Client: The target is ribonuclease P protein component 4 from Archaea, part of the enzyme that trims the leading end of precursor tRNAs. The binder is an antibody Fv, and each chain is numbered sequentially from its own first residue.
Target sequence: MRSVVSSVARERIEILLHQAEDVLPRDVELSKRYVGLAKKISKRTKVRIQREKKHYLCKNCGRPLVPGKNARIRLRPANSRIVISCLGCGAFRRYPYRKAA
Starting design, heavy chain (HC) and light chain (LC): VH: DVQLQESGPSLVKPSQTLSLTCSVTGDSLTNYVWSWIRKFPGNRLEYMGYVYGRGNAYYNPSLKSRISITRDTSKNQYYLDLNSVTTEDTATYYCANRLGDYWGQGTLVTVSA VL: DIVLTQSPATLSVTPGNSVSLSCRASQSIDDDLHWYQQKSHESPRLLIKAASTLESGIPSRFSGSGSGTDFTLSINSVETEDFGMYFCQQIYEEPRTFGGGTKLEIK

In silico complex, binder last:
């Protein structure tokens, strides 16, 4: 069972990540700071950010990535990959996905 | 507001290393992925590679082990080294961000004996 | 590598007329295509992103269309400052590649 400390930390991480997305159009640097704080809480408390959510945090510039706004999502079926591109800095990452049998 | 300027020698002898610097002003290197592109005589463009993250690089396989792209964030500069050049490396070299909206003026490098 | 074939190689036009430039990819690249303009002694200038998105500061007489393998850059009512080279670039996979270019020149 999760402890009360882990539940509070998880809620704070989620709030920070939502706030990062909300302020992104107005203040990119504040947006990056909110992502940074969420990561610090995650590391300190050992409460992991979900893998799916980590894919939407730019590893190069630190922006939260919002599909259709500052991130471009493409499937590459030949390699069973999804490509997530940051339109703020030009970085991208490839992630595996599973095809239905 | 973001500006890029290439610098380096305009003449390099065959078999030597071509070394260029891109100086960036108006923003930090950490905010973009940074590329080198060259244009050959006859208007053929080639994407050479880029540097990102903490100095990670991608290189066009056509250039394989001849190319190195590095950076110095304290000087806000990134660099191209192309080893073992031949006359076929004669081109105008551009620095640019990977998004493609900021480019330097370009510098012609001639490889000749 | 993905080959981009641009046609025509040269296009002569009288200012005021409209033109279309073609770029064909050797495989489907979705809409992952950029268009650049390059005038003599200048660096490339990004015009169109992702096949159809006009870059900020580019005149609205420029437009892009297409997806998959066939792409078109259109210039409505060509102006004298539009003459020069036009290149397409695929951003679908590494290495990124460019087309051979179309020269737009005055008739």
């Amino acid at each position: 069972m999760r402890s009360v400390v882990s539940s509070v930390a998880r809620e704070r991480i989620e709030i920070l990540l939502h706030q990062a997305e909300d302020v992104l159009p107005r203040d990119v640097e504040l947006s990056k700071r909110y992502v940074g704080l969420a990561k610090k809480i995650s590391k300190r408390t050992k409460v992991r950010i979900q893998r799916e959510k980590k894919h939407y945090l730019c590893k190069n510039c630190g922006r939260p990535l919002v599909p259709g706004k500052n991130a471009r999502i493409r499937l590459r079926p030949a390699n069973s990959r999804i490509v997530i591109s940051c339109l703020g800095c030009g970085a991208f990452r490839r992630y595996p996905y599973r095809k239905a049998a | 507001d973001v500006q890029l300027q290439e610098s380096g020698p305009s003449l390099v002898k065959p078999s030597q290393t071509l070394s260029l610097t891109c100086s960036v002003t108006g923003d930090s290197l950490t905010n973009y992925v940074w590329s080198w592109i060259r244009k050959f005589p006859g208007n053929r463009l080639e994407y050479m590679g880029y540097v990102y993250g903490r100095g990670n690089a991608y290189y066009n396989p056509s250039l394989k082990s001849r190319i190195s792209i590095t950076r110095d964030t304290s000087k806000n500069q990134y660099y191209l080294d192309l080893n073992s050049v031949t006359t076929e490396d004669t081109a105008t070299y551009y620095c640019a961000n990977r998004l493609g909206d900021y480019w330097g003026q370009g510098t012609l490098v001639t490889v000749s004996a | 590598d993905i080959v981009l074939t641009q046609s025509p190689a040269t296009l002569s036009v009288t200012p005021g007329n409209s033109v279309s430039l073609s770029c064909r990819a050797s495989q489907s690249i979705d809409d992952d295509l950029h268009w650049y303009q390059q005038k003599s002694h200048e660096s490339p200038r990004l015009l169109i992103k992702a096949a159809s998105t006009l870059e900020s500061g580019i005149p609205s007489r420029f437009s892009g269309s297409g997806s998959g393998t066939d792409f078109t850059l259109s210039i409505n009512s060509v102006e004298t400052e539009d003459f020069g080279m036009y290149f397409c670039q695929q951003i679908y996979e590494e290495p990124r590649t460019f087309g051979g270019g179309t020269k737009l020149e005055i008739k």
Where does the starting design sit?

Consultant: On a surface rich in arginine. In the model, LC Asp30, Asp31 and Asp32 form salt bridges with the target's Arg72, Arg74 and Arg76, and LC Tyr92 lies against Arg76. The heavy chain covers the neighboring stretch: HC Leu99 and Val33 pack around the target's Cys89 and Gly90, HC Arg98 and LC Glu94 meet Phe92, HC Gly53 reaches Asn60, and HC Asn31 reaches Lys32. Everything here, structures and outcomes alike, is a computed prediction; no assay stands behind it.

Client: Start with LC Asp32Thr. Asp32, in CDR-L1, makes salt bridges with the target's Arg72 and Arg76. If this swap were made, would you call the predicted result a stronger or weaker binder?

Consultant: Weaker, by a large predicted margin, so the starting design remains the incumbent. The model finds no reliable placement for Thr32. A likely reason is charge: threonine is polar but neutral, so it can't replace the acid that faced two arginines.

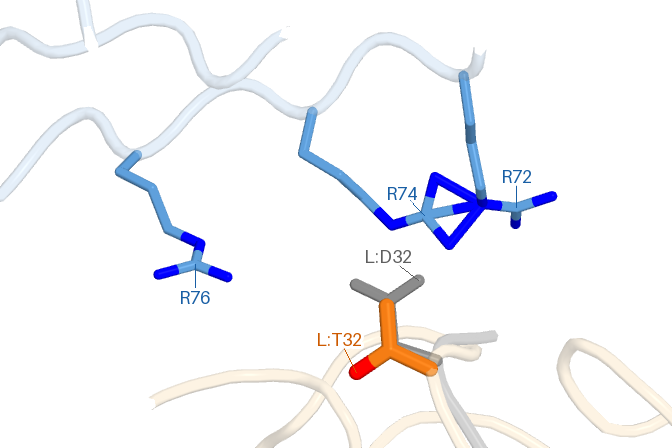
LC Asp32Thr near the target's Arg72, Arg74 and Arg76, with the old side chain in gray, the new one in orange and the target's residues in blue. In every panel, a dashed line is a polar contact in that particular model; the text follows the consensus of the predictions, so the two can differ.

Client: Quick sanity check on HC Asn31Tyr. Asn31, in CDR-H1, hydrogen-bonds to the target's Lys32. Predicted gain, loss, or wash?

Consultant: Loss, and a large one in the predictions; the incumbent stays. No trustworthy contacts can be read for Tyr31. Tyrosine is much bulkier than asparagine, so it may not fit where the smaller polar side chain did.

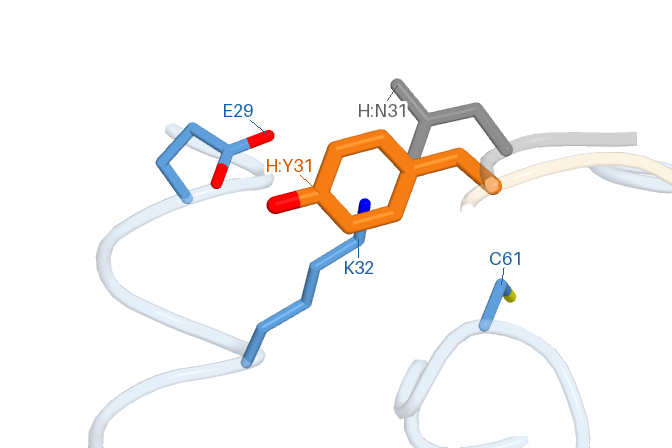
HC Asn31Tyr, shown with the target's Glu29, Lys32 and Cys61.

Client: Claim: the LC Tyr92Asp variant is predicted to bind better than the incumbent. Tyr92, in CDR-L3, packs against the target's Arg76 and hydrogen-bonds to it through its own backbone. Agree or disagree?

Consultant: Disagree; it is predicted to bind far worse, and Tyr92 is kept. The pose is too uncertain to say what Asp92 touches. An acid beside an arginine sounds attractive, but aspartate is small and lacks the aromatic ring, and its charge apparently doesn't make up for that lost packing.

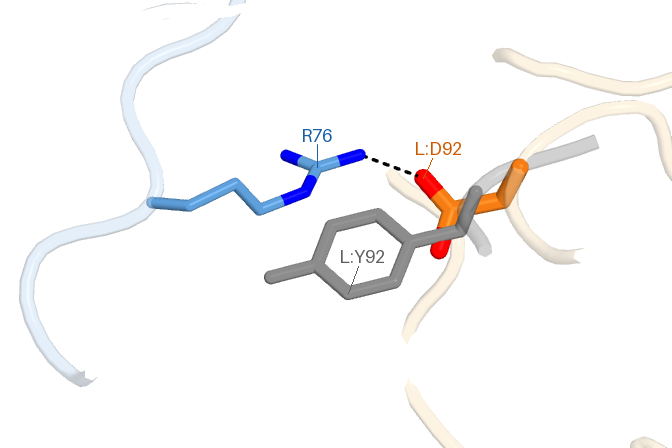
LC Tyr92Asp beside the target's Arg76.

Client: True or false: HC Arg98Phe makes this a weaker predicted binder of the target. Arg98, in CDR-H3, uses its side chain to hydrogen-bond to the backbone of the target's Gly90, and it also packs on Phe92.

Consultant: True; it becomes much weaker in the predictions, and the incumbent is unchanged. The variant has no dependable modelled pose. Phenylalanine could in principle still pack on Phe92, but its side chain can't hydrogen-bond to Gly90, which is probably part of the cost.

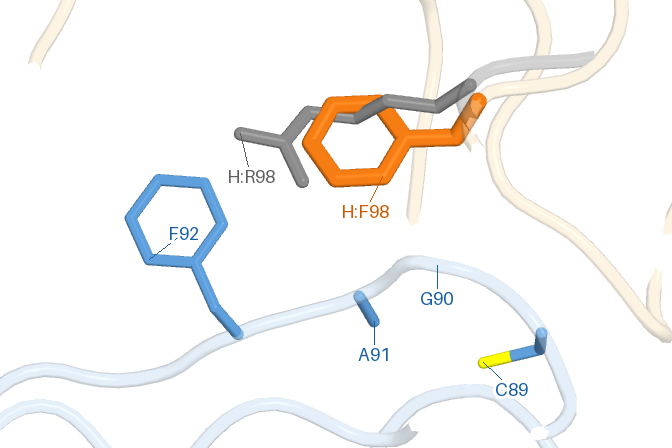
HC Arg98Phe laid onto the earlier design's pose, with the target's Cys89, Gly90, Ala91 and Phe92.

Client: Describe the change in predicted affinity resulting from LC Asp31Tyr. Asp31, in CDR-L1, makes salt bridges with the target's Arg72 and Arg74.

Consultant: Predicted affinity falls, plainly though less drastically than in the variants so far, and the swap is dropped. Tyr31 holds no lasting contact with the target. LC Asp30 now pairs with Arg74 instead of Arg76, LC Asp32 also loses Arg76, and LC Glu94 comes away from Phe92. Removing a negative charge from this arginine patch likely weakens the light chain's hold.

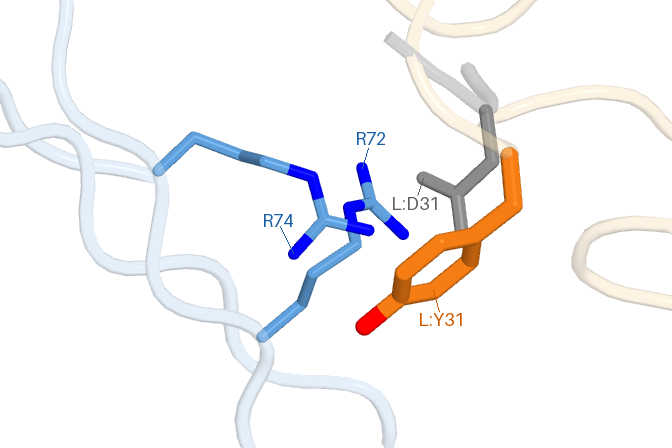
LC Asp31Tyr with the target's Arg72 and Arg74.

Client: Would HC Tyr32Gln be a step backward for this binder, as predicted? Tyr32, in CDR-H1, packs on the target's Cys89.

Consultant: No, a step forward: binding is predicted to improve, and this variant becomes the incumbent. Gln32 hydrogen-bonds to the target's Asn60 through its backbone, and the packing on Cys89 is gone. Because that new bond doesn't use the glutamine side chain, the contacts don't fully explain the gain. A more polar, non-aromatic residue may simply suit this spot better.

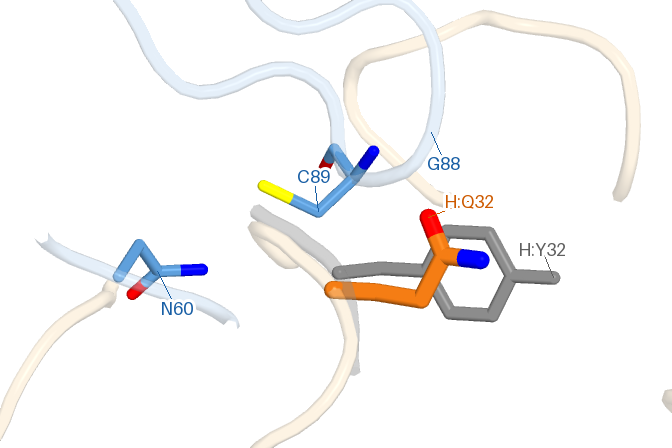
HC Tyr32Gln with the target's Asn60, Gly88 and Cys89.

Client: With Gln32 in place, take HC Tyr50Lys. Tyr50, in CDR-H2, makes only slight contact with the target's Phe92. If the swap were made, would you call the predicted result a stronger or weaker binder?

Consultant: Weaker, and by a lot in the predictions, so Tyr50 stays. Lys50 can't be placed with confidence. The swap trades an aromatic ring near Phe92 for a positive charge on a side of the target that already carries many, which is a plausible reason for the drop.

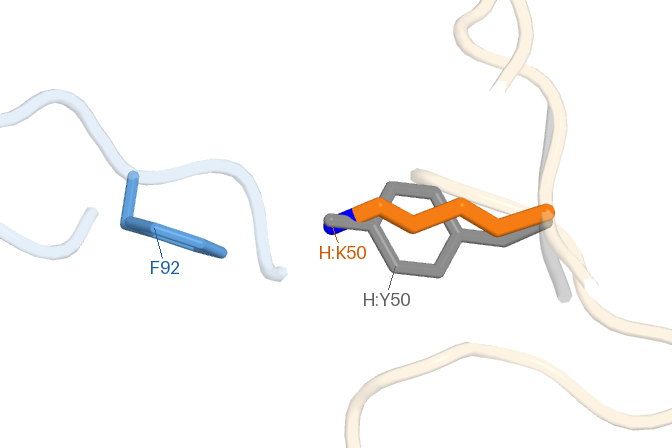
HC Tyr50Lys near the target's Phe92.

Client: Quick sanity check on HC Leu99Gly. Leu99, in CDR-H3, packs on the target's Leu87, Gly88, Cys89 and Gly90. Predicted gain, loss, or wash?

Consultant: Loss, again a large predicted one, and the incumbent holds. The modelled pose is unreliable, so no new contacts can be claimed. Glycine has no side chain to fill the space leucine occupied, which probably costs the loop its hydrophobic packing.

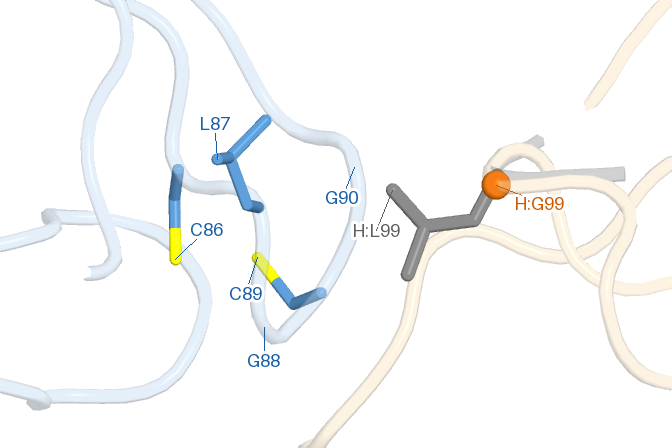
HC Leu99Gly with the target's Cys86, Leu87, Gly88, Cys89 and Gly90.

Client: Claim: the HC Arg98Pro variant is predicted to be a better binder than the incumbent. Arg98 still hydrogen-bonds to the backbone of the target's Gly90 and packs on Phe92. Agree or disagree?

Consultant: Disagree; it is predicted to bind far worse, and Arg98 is retained. The model offers no secure position for Pro98. Like phenylalanine here, proline has no side-chain group that can hydrogen-bond to Gly90, so the two results point the same way.

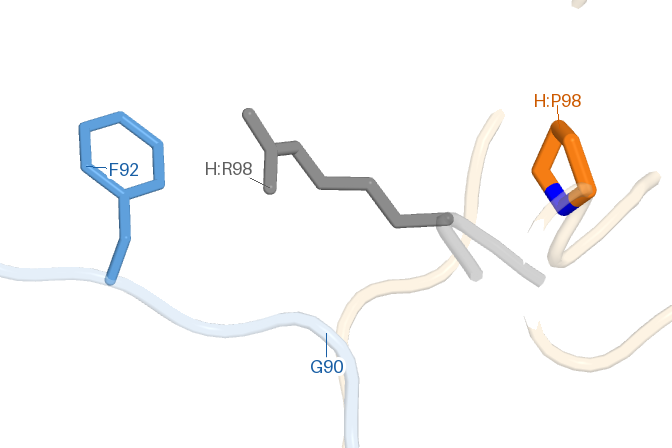
HC Arg98Pro laid onto the earlier design's pose, with the target's Gly90 and Phe92.

Client: True or false: LC Glu94Lys makes this a weaker predicted binder. Glu94, in CDR-L3, packs on the target's Phe92.

Consultant: True; it becomes much weaker in the predictions, and the swap is not kept. Yet Lys94 still packs on Phe92, and HC Gln32 even gains packing on Cys89, so the contact changes don't account for the drop. Charge is the likelier culprit: the swap turns a negative side chain positive on an arginine-rich surface.

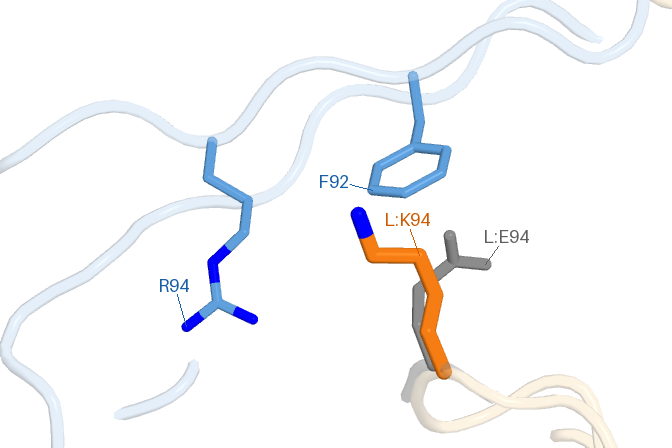
LC Glu94Lys with the target's Phe92 and Arg94.

Client: Describe the change in predicted affinity resulting from HC Tyr52Glu. Tyr52, in CDR-H2, just grazes the target's Asn60.

Consultant: Predicted affinity rises, and this variant becomes the new incumbent. Glu52 packs on Asn60 and forms a salt bridge with the target's Arg93. Nearby, HC Tyr50 now packs on Phe92 and HC Arg54 gains a backbone hydrogen bond to Asn60, while HC Leu99 loses its contact with Gly88. An acid facing an arginine is the simplest reading of the gain.

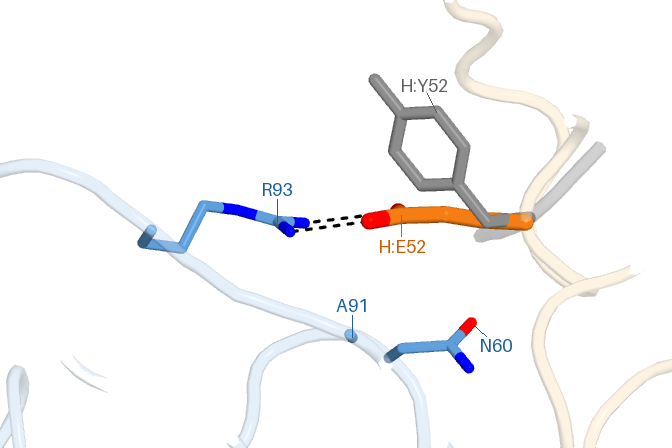
HC Tyr52Glu with the target's Asn60, Ala91 and Arg93.

Client: Would HC Leu99Phe be a step backward, as predicted? In the incumbent, Leu99 packs on the target's Leu87, Cys89 and Gly90.

Consultant: Yes, predicted binding worsens, plainly but not as severely as with glycine, so Leu99 stays. Phe99 packs on the same three residues and on Gly88 as well, so counting neighbors would mislead here. The larger, rigid ring may fit this spot less comfortably than leucine.

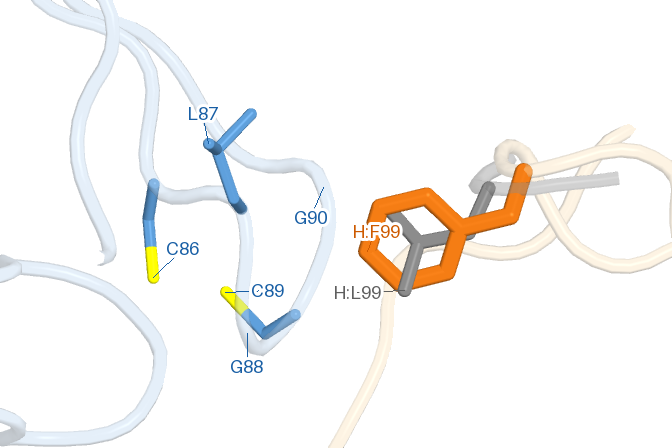
HC Leu99Phe with the target's Cys86, Leu87, Gly88, Cys89 and Gly90.

Client: Now LC Asp30Ile. Asp30, in CDR-L1, paired with Arg76 in the starting design, but in the incumbent it has only a marginal contact with the target's Arg74. If the swap were made, would you call the predicted result a stronger or weaker binder?

Consultant: Stronger, as predicted, and the swap is carried forward. Ile30 packs on Arg74, and LC Asp32 now packs on Arg72. Isoleucine probably gains by lying against the greasy part of the arginine side chain, at a position where the acid was doing little.

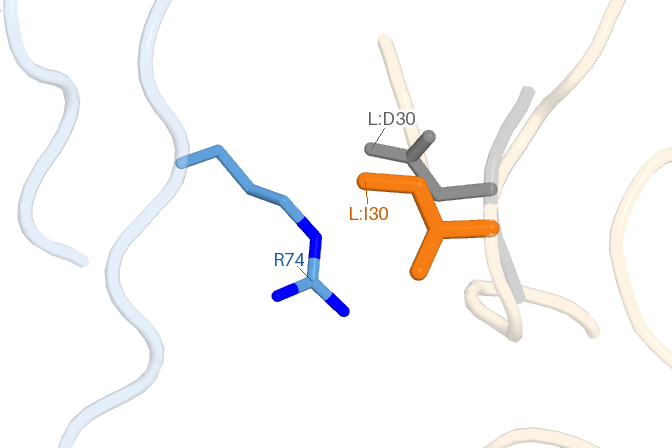
LC Asp30Ile beside the target's Arg74.

Client: Quick sanity check on HC Tyr50Trp. Tyr50 now packs on the target's Phe92. Predicted gain, loss, or wash?

Consultant: Wash. Predicted binding is about level, and the incumbent keeps Tyr50. Trp50 packs on Phe92 too, so one aromatic side chain seems to do the job as well as the other.

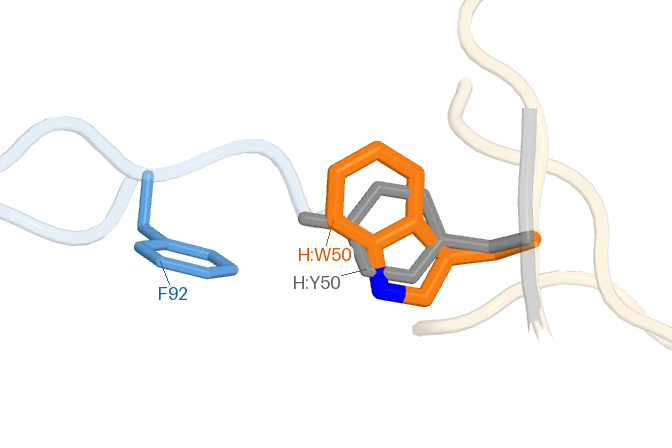
HC Tyr50Trp with the target's Phe92.

Client: Claim: the LC Ile30Tyr variant is predicted to be a better binder than the incumbent. Ile30 packs on the target's Arg74. Agree or disagree?

Consultant: Disagree; the two are predicted to be about equal, and Ile30 stays. Tyr30 makes the same packing contact with Arg74. Either side chain offers a broad nonpolar surface, which may be what matters here.

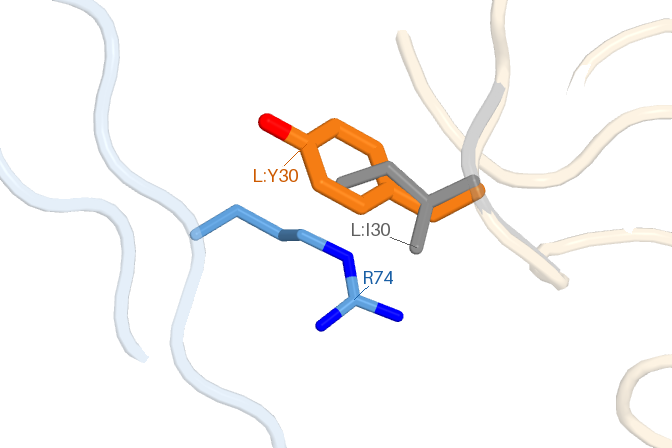
LC Ile30Tyr beside the target's Arg74.

Client: True or false: HC Asn56Arg makes this a weaker predicted binder. Asn56, in CDR-H2, has only a glancing contact with the target's Arg93.

Consultant: False; predicted binding barely shifts, and Asn56 is kept. Arg56 packs on Arg93 but also brings a like charge close to it. The added packing and the repulsion may roughly cancel.

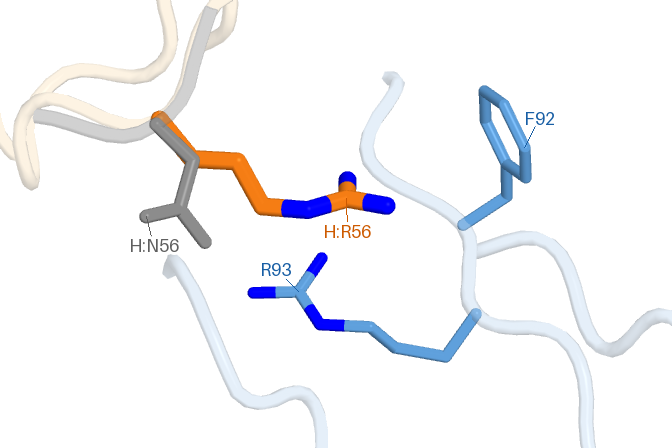
HC Asn56Arg with the target's Phe92 and Arg93.

Client: Which design stands at the end?

Consultant: The one carrying HC Tyr32Gln, HC Tyr52Glu and LC Asp30Ile. It is predicted to bind far better than the starting design, with a confidently modelled interface.
Final design, heavy and light chains: VH: DVQLQESGPSLVKPSQTLSLTCSVTGDSLTNQVWSWIRKFPGNRLEYMGYVEGRGNAYYNPSLKSRISITRDTSKNQYYLDLNSVTTEDTATYYCANRLGDYWGQGTLVTVSA VL: DIVLTQSPATLSVTPGNSVSLSCRASQSIIDDLHWYQQKSHESPRLLIKAASTLESGIPSRFSGSGSGTDFTLSINSVETEDFGMYFCQQIYEEPRTFGGGTKLEIK

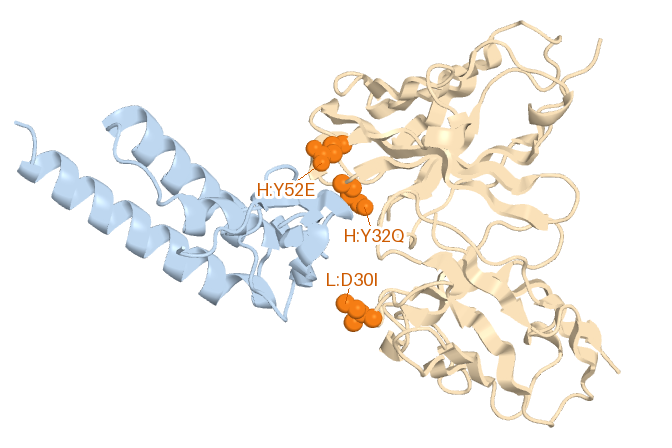
The whole final complex, with the target in pale blue, the binder in pale orange, and the side chains that differ from the start as orange spheres.

Client: So what does this target want from a binder?

Consultant: The predictions favor acids where they can meet arginines: LC Asp31 and Asp32 against Arg72 and Arg74, and HC Glu52 against Arg93. Acid isn't a rule for every position, though. LC 30 does better with isoleucine or tyrosine packed on Arg74, and LC 92 favors tyrosine over aspartate beside Arg76.

Around Phe92, the predictions favor tyrosine or tryptophan at HC 50 and glutamate at LC 94; lysine is strongly disfavored at both. HC 98 calls for arginine, which can bond to Gly90's backbone where phenylalanine and proline can't. HC 99 wants a mid-sized hydrophobic side chain: leucine beats both glycine and phenylalanine.

Near Asn60, HC 32 favors glutamine over tyrosine, for reasons the contacts leave partly open. HC 31 disfavors tyrosine, though the original bond from Asn31 to Lys32 is not among the final design's contacts, so its own value is unclear. HC 56 seems tolerant. Above all, avoid adding positive charge at the core of this surface, and don't assume that more contacts mean tighter predicted binding.